# Side-chain changes in a nanobody directed at Flowering-promoting factor 1-like protein 3

The target is Flowering-promoting factor 1-like protein 3 from Triticeae.

Target sequence: MSGSGSGSGVWVFKNGVMQLQPEQPAAGRKALLYVPTGERMTTLELLERRLGAHGWERYYENRDIVQLHRRDGGIDLISLPRDFTKFRSTHMYDVVLKNRDSFKVVDVPT

Starting nanobody (VHH), numbered sequentially along the chain: QWQLVESGGGLVQAGGSLRLSCTASGFTSPPDGMGWYRQTAGNEREWVAWIKLDRSANYADSVKGRFTISRDNAKNTVYLQMNSLKPEDTAVYYCAALQFPRDGLTANLYWGQGTPVTVSS

A model of the two together, with the target as the first chain:
Amino acid sequence: MSGSGSGSGVWVFKNGVMQLQPEQPAAGRKALLYVPTGERMTTLELLERRLGAHGWERYYENRDIVQLHRRDGGIDLISLPRDFTKFRSTHMYDVVLKNRDSFKVVDVPT
Amino acid sequence: QWQLVESGGGLVQAGGSLRLSCTASGFTSPPDGMGWYRQTAGNEREWVAWIKLDRSANYADSVKGRFTISRDNAKNTVYLQMNSLKPEDTAVYYCAALQFPRDGLTANLYWGQGTPVTVSS
């Protein structure tokens, strides 16, 4: 399988579906917002704590990633980078898709 | 076109109180949530307090018991009552408003211009 080498794309909502598009040198950045409190998810600890309130717990981890699964036995996994500076829009949309009403992606000024 | 206008900032001595307000206008519907972040030089904006349309409120641990957020939905205005102020509360306070498309994965986060608060010892 191919490795890394190109930047990750960005997810956009278009025609009722999410589409992965090439990341542009855009005027703004994306952030993940926790709807119940209005908090932006700025650290792994904070995000993990909020996901914990919605039934997610650690399943697997190594020095590069933390994977979460549903406490209730669901099959979904959320994979998060341990180094949160690598937390990108692809991770954000994955969190939103698996927690539709609790998180949203927002644009932030640069 | 939308607007968020903050007021109420200023200089106050430690132990004192201030009340910030933020009025939202030009939104086609009331924002789904509103609240406050604050920022000191060289740092990212820090979440302070948040209130939803149903008036449920949440606070950062550093301000619980001292700050109270409230909302007047008829005026589209939120207030932050800040009591027992400390020098570490010195910051520029930004009003933020959240509005979402109901079926989208994204939301719109709007920011005011900020109102400075200085707490002297």
């Amino acid at each position: 399988m191919s490795g890394s080498g190109s930047g990750s794309g960005v997810w956009v909502f278009k025609n009722g579906v999410m589409q992965l598009q090439p990341e542009q040198p855009a005027a703004g950045r994306k952030a993940l917002l926790y709807v119940p409190t209005g908090e932006r998810m700025t650290t792994l600890e904070l995000l993990e704590r909020r996901l914990g309130a919605h039934g997610w717990e650690r399943y697997y981890e190594n020095r590069d990633i933390v994977q979460l699964h549903r406490r209730d036995g669901g099959i979904d996994l959320i994979s998060l980078p341990r180094d949160f500076t690598k937390f990108r829009s692809t991770h954000m949309y994955d969190v939103v898709l698996k927690n539709r009403d609790s998180f949203k992606v927002v644009d932030v000024p640069t | 076109q939308w607007q968020l206008v903050e007021s109420g900032g200023g200089l106050v001595q430690a132990g004192g109180s201030l009340r910030l307000s933020c009025t939202a206008s030009g939104f086609t519907s009331p924002p789904d949530g509103m609240g406050w972040y604050r920022q000191t030089a060289g740092n990212e904006r820090e979440w302070v307090a948040w209130i939803k349309l149903d008036r449920s409120a949440n606070y950062a641990d550093s301000v619980k018991g001292r700050f109270t957020i409230s909302r007047d939905n008829a005026k589209n205005t939120v207030y932050l009552q800040m009591n027992s102020l400390k020098p570490e509360d010195t910051a520029v306070y930004y009003c933020a408003a959240l509005q979402f498309p109901r079926d989208g994965l994204t939301a719109n986060l709007y920011w005011g211009q900020g109102t400075p608060v200085t707490v002297s010892s």

All structures and all effects on binding described here come from computational prediction, and none has been measured in the laboratory.

## 1. D103→N

The D103→N mutant is predicted to bind the target less avidly than the starting design, which remains the running best. In the binder's CDR3 loop, D103 only grazes target F13. Asparagine keeps its shape and removes its negative charge, yet the mutant cannot be placed reliably on the target. So marginal a contact does not explain the loss.

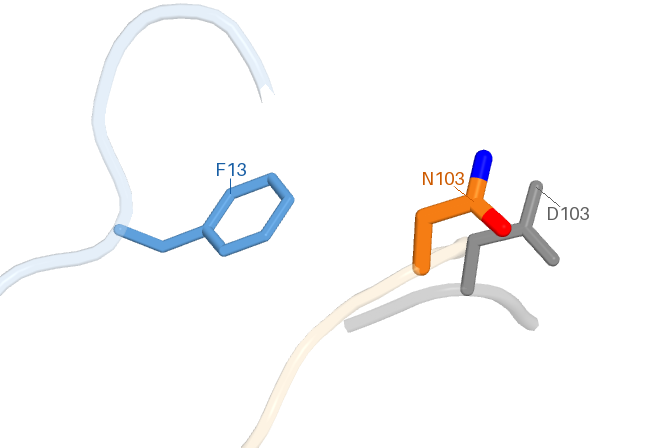
D103→N laid onto the earlier pose near target F13, with the old side chain in gray, the new one in orange and target residues in blue. Here and below, any dashes link polar atoms that lie close in one sampled model; the text goes by what most predictions agree on, which may be fewer bonds.

## 2. L109→F

With L109→F, modelled binding is diminished, and the change is not kept. In CDR3, L109 rests against target L33 and V106, two aliphatic strand residues. Phenylalanine is also hydrophobic, but no dependable complex emerges for it. Its larger, rigid ring may fit poorly where leucine sits.

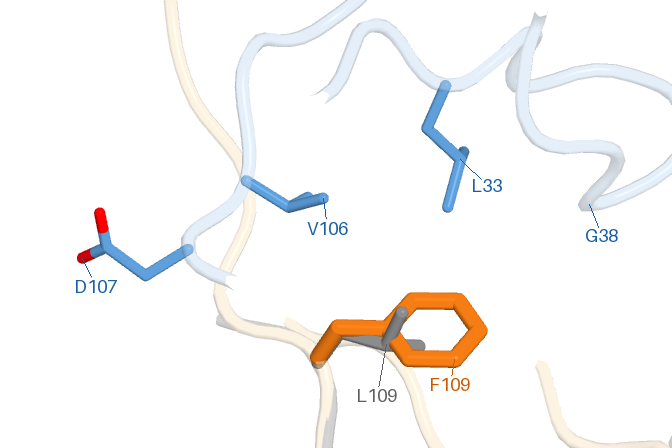
L109→F superimposed on the earlier pose, with target L33, G38, V106 and D107.

## 3. L109→V

The binder is changed by L109→V, and what follows in the prediction is impaired binding. Valine is one carbon shorter than leucine and may not reach target L33 and V106, although its placement is too uncertain to tell. With both a larger and a smaller hydrophobic residue disfavored, shape appears to matter here, and leucine stays.

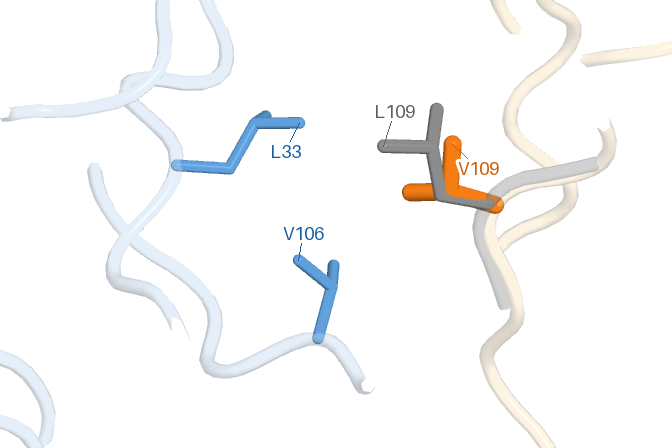
L109→V laid onto the earlier pose beside target L33 and V106.

## 4. L98→T + T106→V

The calculations indicate that L98→T + T106→V disfavors complex formation, so the starting design stands. Within CDR3, L98 lies against target L33 and T106 against target V105; the mutant has no well-defined binding geometry. Threonine puts a shorter, polar side chain at a hydrophobic contact, while valine replaces a hydroxyl with a methyl group. Either change could be responsible.

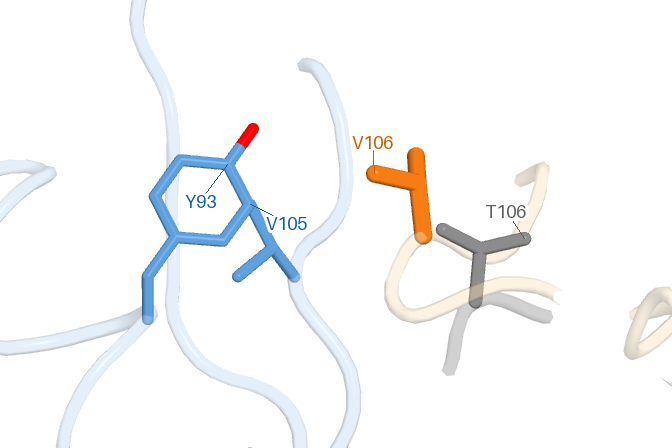
The T106→V change, with target Y93 and V105.

## 5. N58→H

The N58→H mutant is expected to bind more avidly than the starting design and becomes the running best. In CDR2, N58 touches T37 in a loop of the target. Histidine keeps that contact and adds a hydrogen bond to the backbone of target P36. Loops often leave backbone carbonyls available to a partner, and the imidazole's ability to reach one plausibly accounts for the gain.

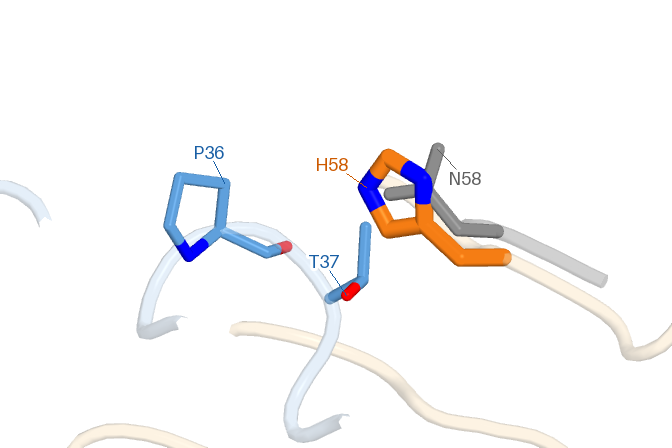
N58→H beside target P36 and T37.

## 6. F100→Y + L105→Q

In the mutant F100→Y + L105→Q, predicted binding is greatly diminished, and neither CDR3 change is retained. In the running best, F100 contacts target V35 and K104. Binder L105 nestles against the target's helical Y93, V96 and L97 while its backbone hydrogen-bonds to that of target V105.

No reliable arrangement is found for the mutant. Burying a polar amide against this hydrophobic patch would probably be costly, but that effect cannot be separated from the hydroxyl added at position 100.

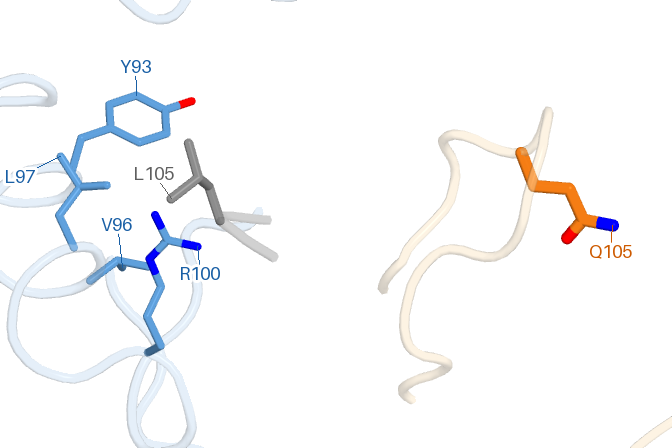
L105→Q superimposed on the earlier pose, with target Y93, V96, L97 and R100.

## 7. L98→I + L105→P

Changing the binder by L98→I + L105→P severely impairs computed binding, and the pair is dropped. The new contacts cannot be assigned with confidence. Proline lacks an amide hydrogen and restricts the main chain, so it could disturb both the backbone pairing with target V105 and the packing against the target helix. Isoleucine moves a branch point next to target L33 and may also contribute.

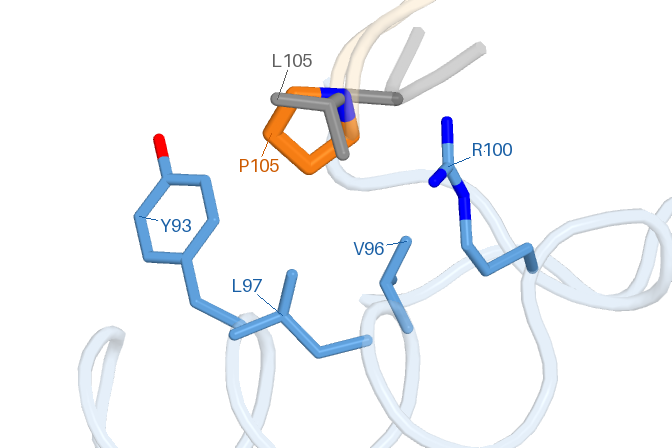
The L105→P change, with target Y93, V96, L97 and R100.

## 8. H58→I + F100→Y

According to the calculations, H58→I + F100→Y strongly disfavors complex formation, leaving no trustworthy model of the interface. An isoleucine side chain cannot reproduce the hydrogen bond from binder H58 to target P36, and tyrosine brings an extra hydroxyl near target V35 and K104. Both mutants containing Y100 fare badly, but neither tests it alone. The running best still carries only N58→H.

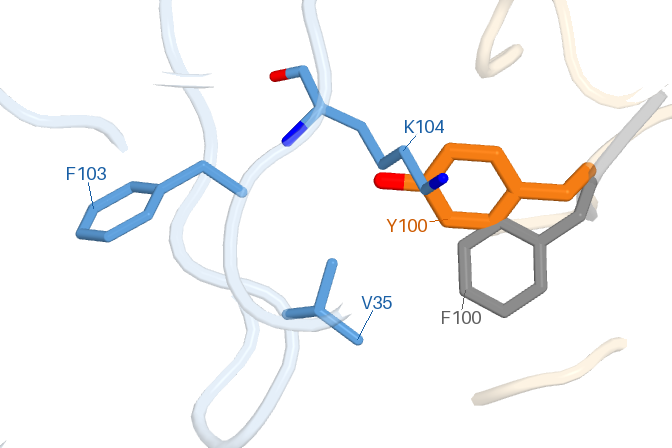
F100→Y laid onto the earlier pose, with target V35, F103 and K104.

## 9. K52→R

The K52→R mutant is predicted to bind more avidly than the running best, and the change is carried forward with H58. Lysine and arginine at this CDR2 position both lie against target P36, and both are positively charged. The flat guanidinium group may cover the proline ring better, but the unchanged contact offers no direct explanation.

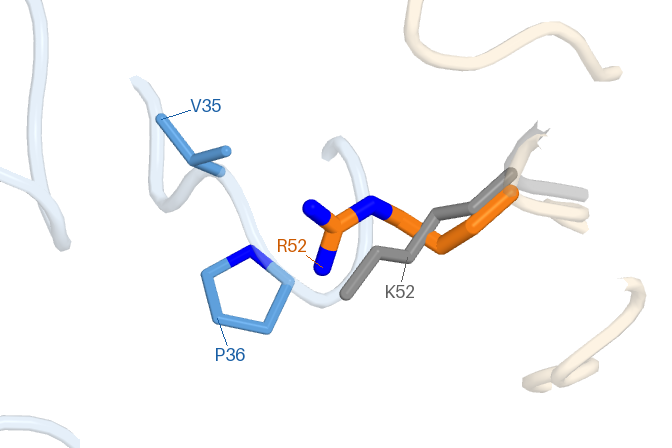
K52→R beside target V35 and P36.

## 10. A107→L + L109→I

With A107→L + L109→I, modelled binding falls sharply, and the running best is unchanged. In CDR3, A107 touches target K104 and pairs through its backbone with target V105. Such pairing holds the chains close and may leave little room for leucine. Isoleucine could also upset the fit of position 109 against target L33 and V106. The mutant settles into no convincing orientation, and the two effects remain entangled.

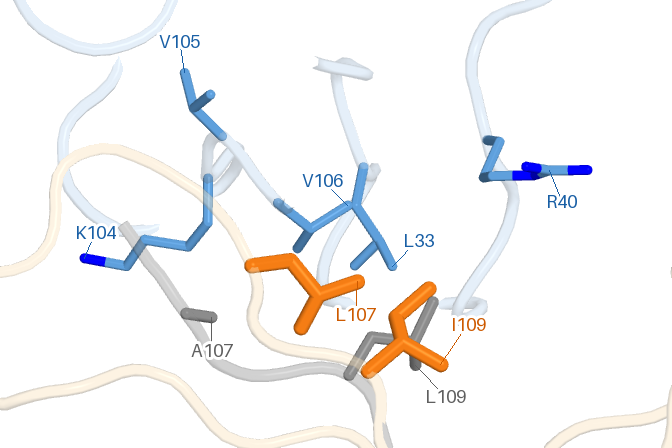
A107→L + L109→I superimposed on the earlier pose, with target L33, R40, K104, V105 and V106.

## 11. W50→L

The binder is changed by W50→L, and the predicted consequence is a large impairment. In CDR2, W50 spans target T37 and G38, whereas leucine reaches only T37.

The effects spread beyond this site. Binder Y37 loses its hydrogen bond to the backbone of target R40, and binder L105 loses a contact with target R100. Binder R52 trades its packing against target P36 for a hydrogen bond to the backbone of target V35. The broad indole thus seems to help seat the wider interface, and tryptophan is retained.

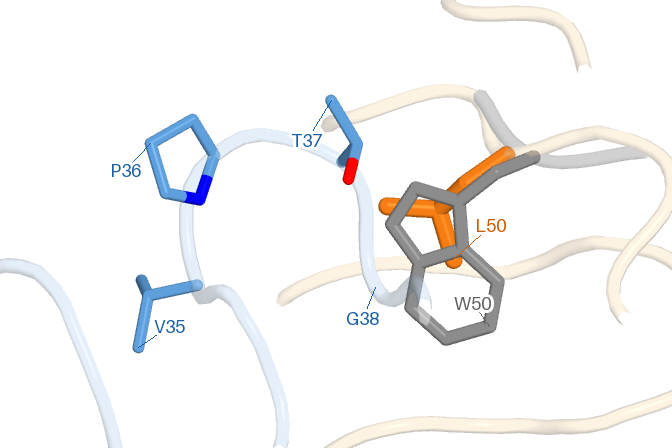
W50→L, with target V35, P36, T37 and G38.

## 12. A107→E

The calculations indicate that A107→E strongly disfavors the complex, so alanine stays. Glutamate might in principle pair with the neighboring target K104, but no credible bound structure results. As with the earlier mutant containing L107, a larger side chain may interfere with the backbone pairing to target V105. Partial burial of a charge could add to the cost.

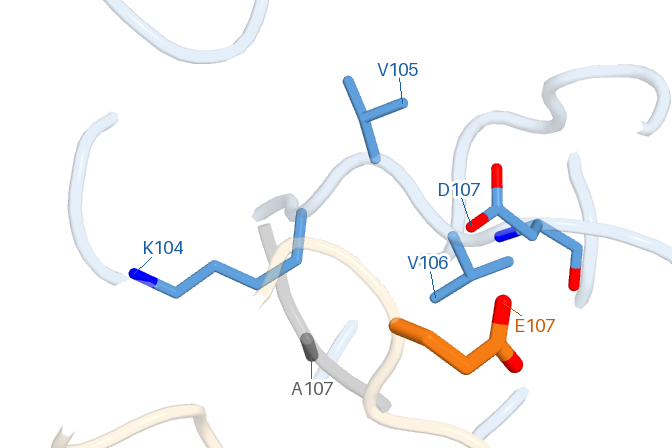
A107→E laid onto the earlier pose, with target K104, V105, V106 and D107.

## 13. R52→Q + F100→H

The R52→Q + F100→H mutant is expected to bind more avidly than the running best and takes its place. Glutamine stays against target P36 and adds a hydrogen bond to its backbone. Histidine, smaller and more polar than phenylalanine, keeps the contact with target K104 but loses that with target V35. The new hydrogen bond is a tempting explanation, though this mutant alone cannot apportion the gain.

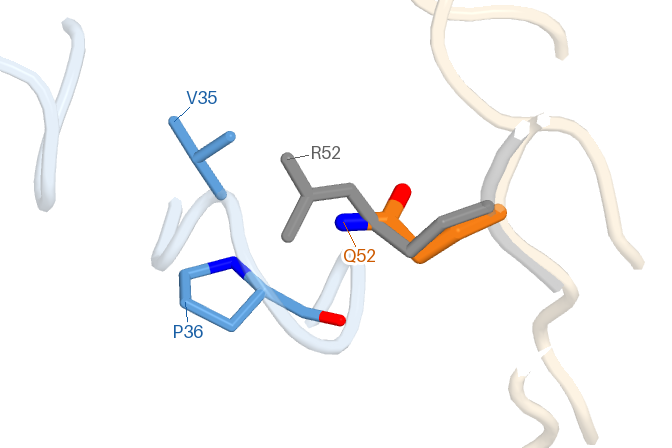
The R52→Q change beside target V35 and P36.

## 14. H58→N + P101→S

In the mutant H58→N + P101→S, predicted binding is roughly preserved, and the running best keeps H58 and P101. Asparagine now matches histidine, bonding to the backbone of target P36 and touching target T37, which suggests that the bond matters more than the residue supplying it. Neither proline nor serine at CDR3 position 101 makes a lasting target contact.

Two framework interactions disappear without evident net cost: a salt bridge from binder E44 to target R29, and a hydrogen bond from the backbone of binder R45 to target R40.

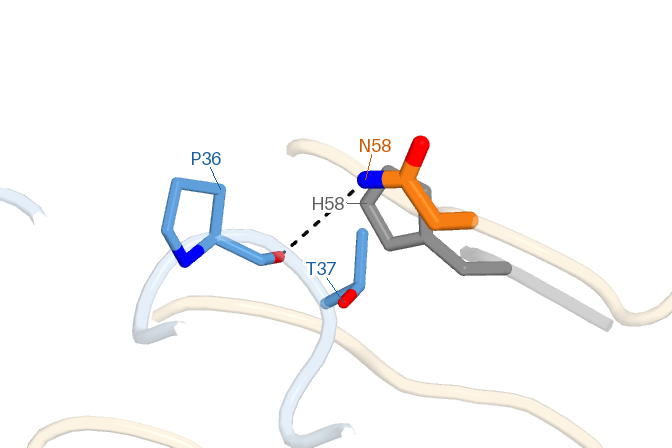
The H58→N change beside target P36 and T37.

## 15. Q52→R

Changing the binder by Q52→R has essentially no net effect on computed binding, so the running best stands. Arginine still rests on target P36 but gives up the hydrogen bond to its backbone. Since glutamine and arginine are about equivalent in this background, the gain in mutant 13 probably comes from F100→H. A compact polar ring may be a better neighbor for target K104.

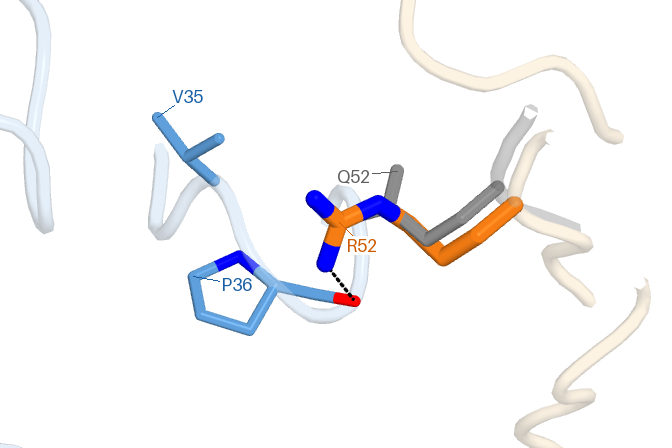
Q52→R, with target V35 and P36.

## 16. Q52→R + P101→G

The calculations indicate that Q52→R + P101→G favors complex formation, making this mutant the running best. Arginine again contacts target P36 without the hydrogen bond. Because that change is neutral alone, the gain points to glycine, although position 101 still has no persistent contact with the target.

Further along CDR3, T106 shifts from target V105 to target Y93, and binder L109 loses its contact with target V106. Replacing a rigid proline with a flexible glycine may let the loop settle more comfortably.

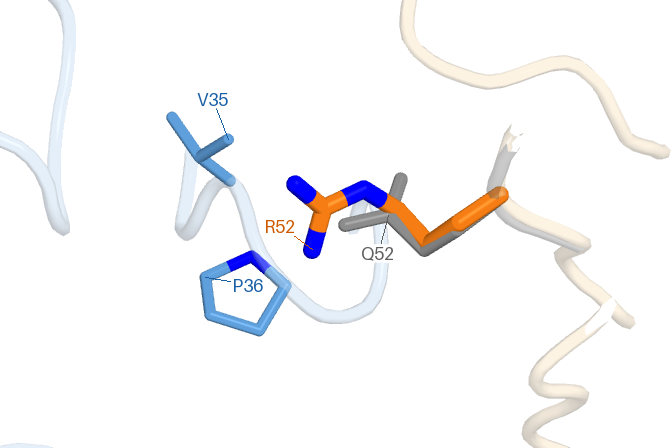
Q52→R near target V35 and P36, with the old binder laid onto the new pose.

## 17. R52→Y

The R52→Y mutant is predicted to bind far less avidly than the running best and is set aside. Its position on the target is unresolved. Lysine, arginine and glutamine all meet target P36 with long, flexible side chains, and a stiff aromatic ring may be unable to do so without crowding the target loop.

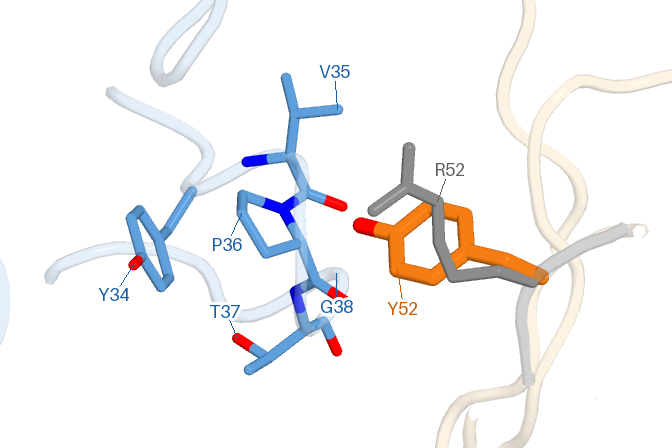
R52→Y superimposed on the earlier pose, with target Y34, V35, P36, T37 and G38.

## 18. R52→V

With R52→V, modelled binding is diminished, and arginine is kept. Where arginine lies firmly against target P36, valine only brushes target V35 and P36. Binder L109 regains its contact with target V106, but this evidently does not compensate. Position 52 appears to need reach as well as flexibility.

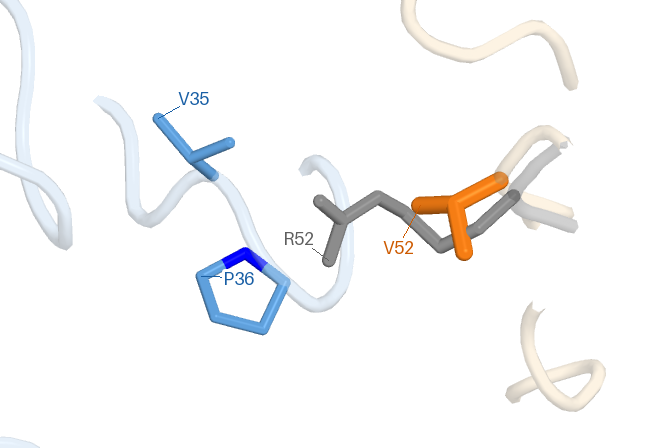
R52→V beside target V35 and P36.

## 19. W50→T + Y110→N

The binder is changed by W50→T + Y110→N, and a severe impairment is predicted, so neither change is adopted. No clear binding mode is obtained. Threonine is probably too small to replace the indole over target T37 and G38, in keeping with the result for W50→L. Binder Y110, in CDR3, makes no stable target contact, but an effect on the loop's own structure cannot be excluded.

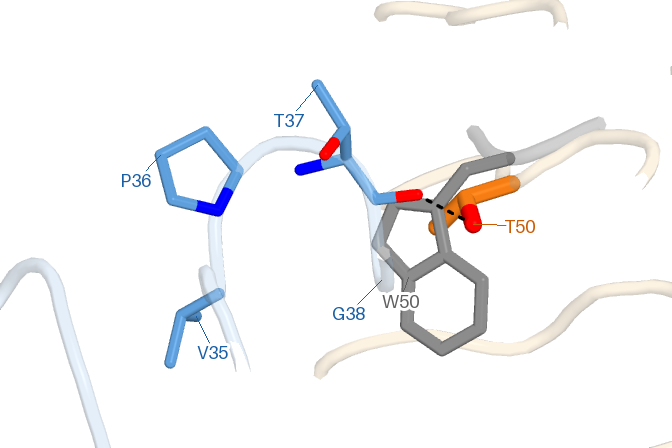
The W50→T change, with target V35, P36, T37 and G38.

## The resulting design and the preferences of the target

The best design overall is mutant 16, which differs from the start by K52→R + N58→H + F100→H + P101→G. It is predicted to bind far better than the starting nanobody, and its interface is modelled with confidence.

Final sequence: QWQLVESGGGLVQAGGSLRLSCTASGFTSPPDGMGWYRQTAGNEREWVAWIRLDRSAHYADSVKGRFTISRDNAKNTVYLQMNSLKPEDTAVYYCAALQHGRDGLTANLYWGQGTPVTVSS

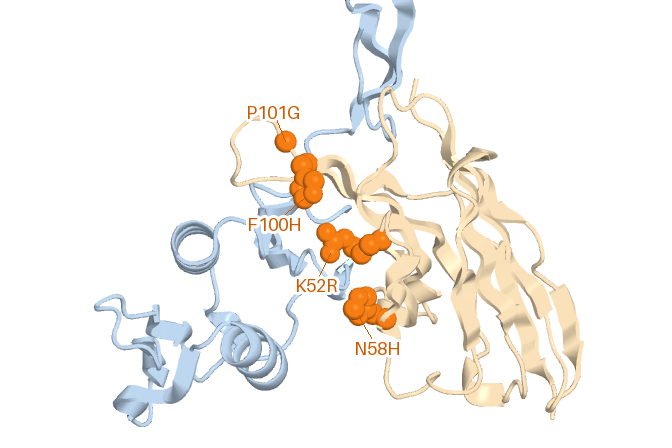
The whole final complex, with the target in pale blue, the binder in pale orange and the side chains that differ from the start as orange spheres.

The predictions favor a binder that engages two regions. The first is the target segment from P36 to R40, held by packing and by hydrogen bonds to its backbone. Binder framework residues Y37, R45 and W47 contact this segment, although none is varied here. In CDR2, the favored residues are a broad tryptophan at 50, a long, flexible arginine or glutamine at 52, and a side chain at 58, such as histidine, that can hydrogen-bond to the backbone of target P36.

The second region is bound mainly by CDR3, where binder L105 and A107 pair with the backbone of target V105, and the backbone of binder G104 bonds to target K104. The best model places binder L105 against target Y93, V96 and L97, binder L98 and L109 against target L33, and framework W111 against target P109. The predictions favor a small alanine at 107, leucine at 109, and histidine at 100, which touches both target V35 and K104 in the final complex. They also favor glycine at 101 and aspartate at 103, despite little direct contact.

The single changes that the predictions advise against are leucine at binder position 50, valine or tyrosine at 52, asparagine at 103, glutamate at 107, and phenylalanine or valine at 109. Glutamine or proline at 105, replacements for L98, isoleucine at 58, tyrosine at 100 and leucine at 107 also look unfavorable, though that evidence comes only from paired changes.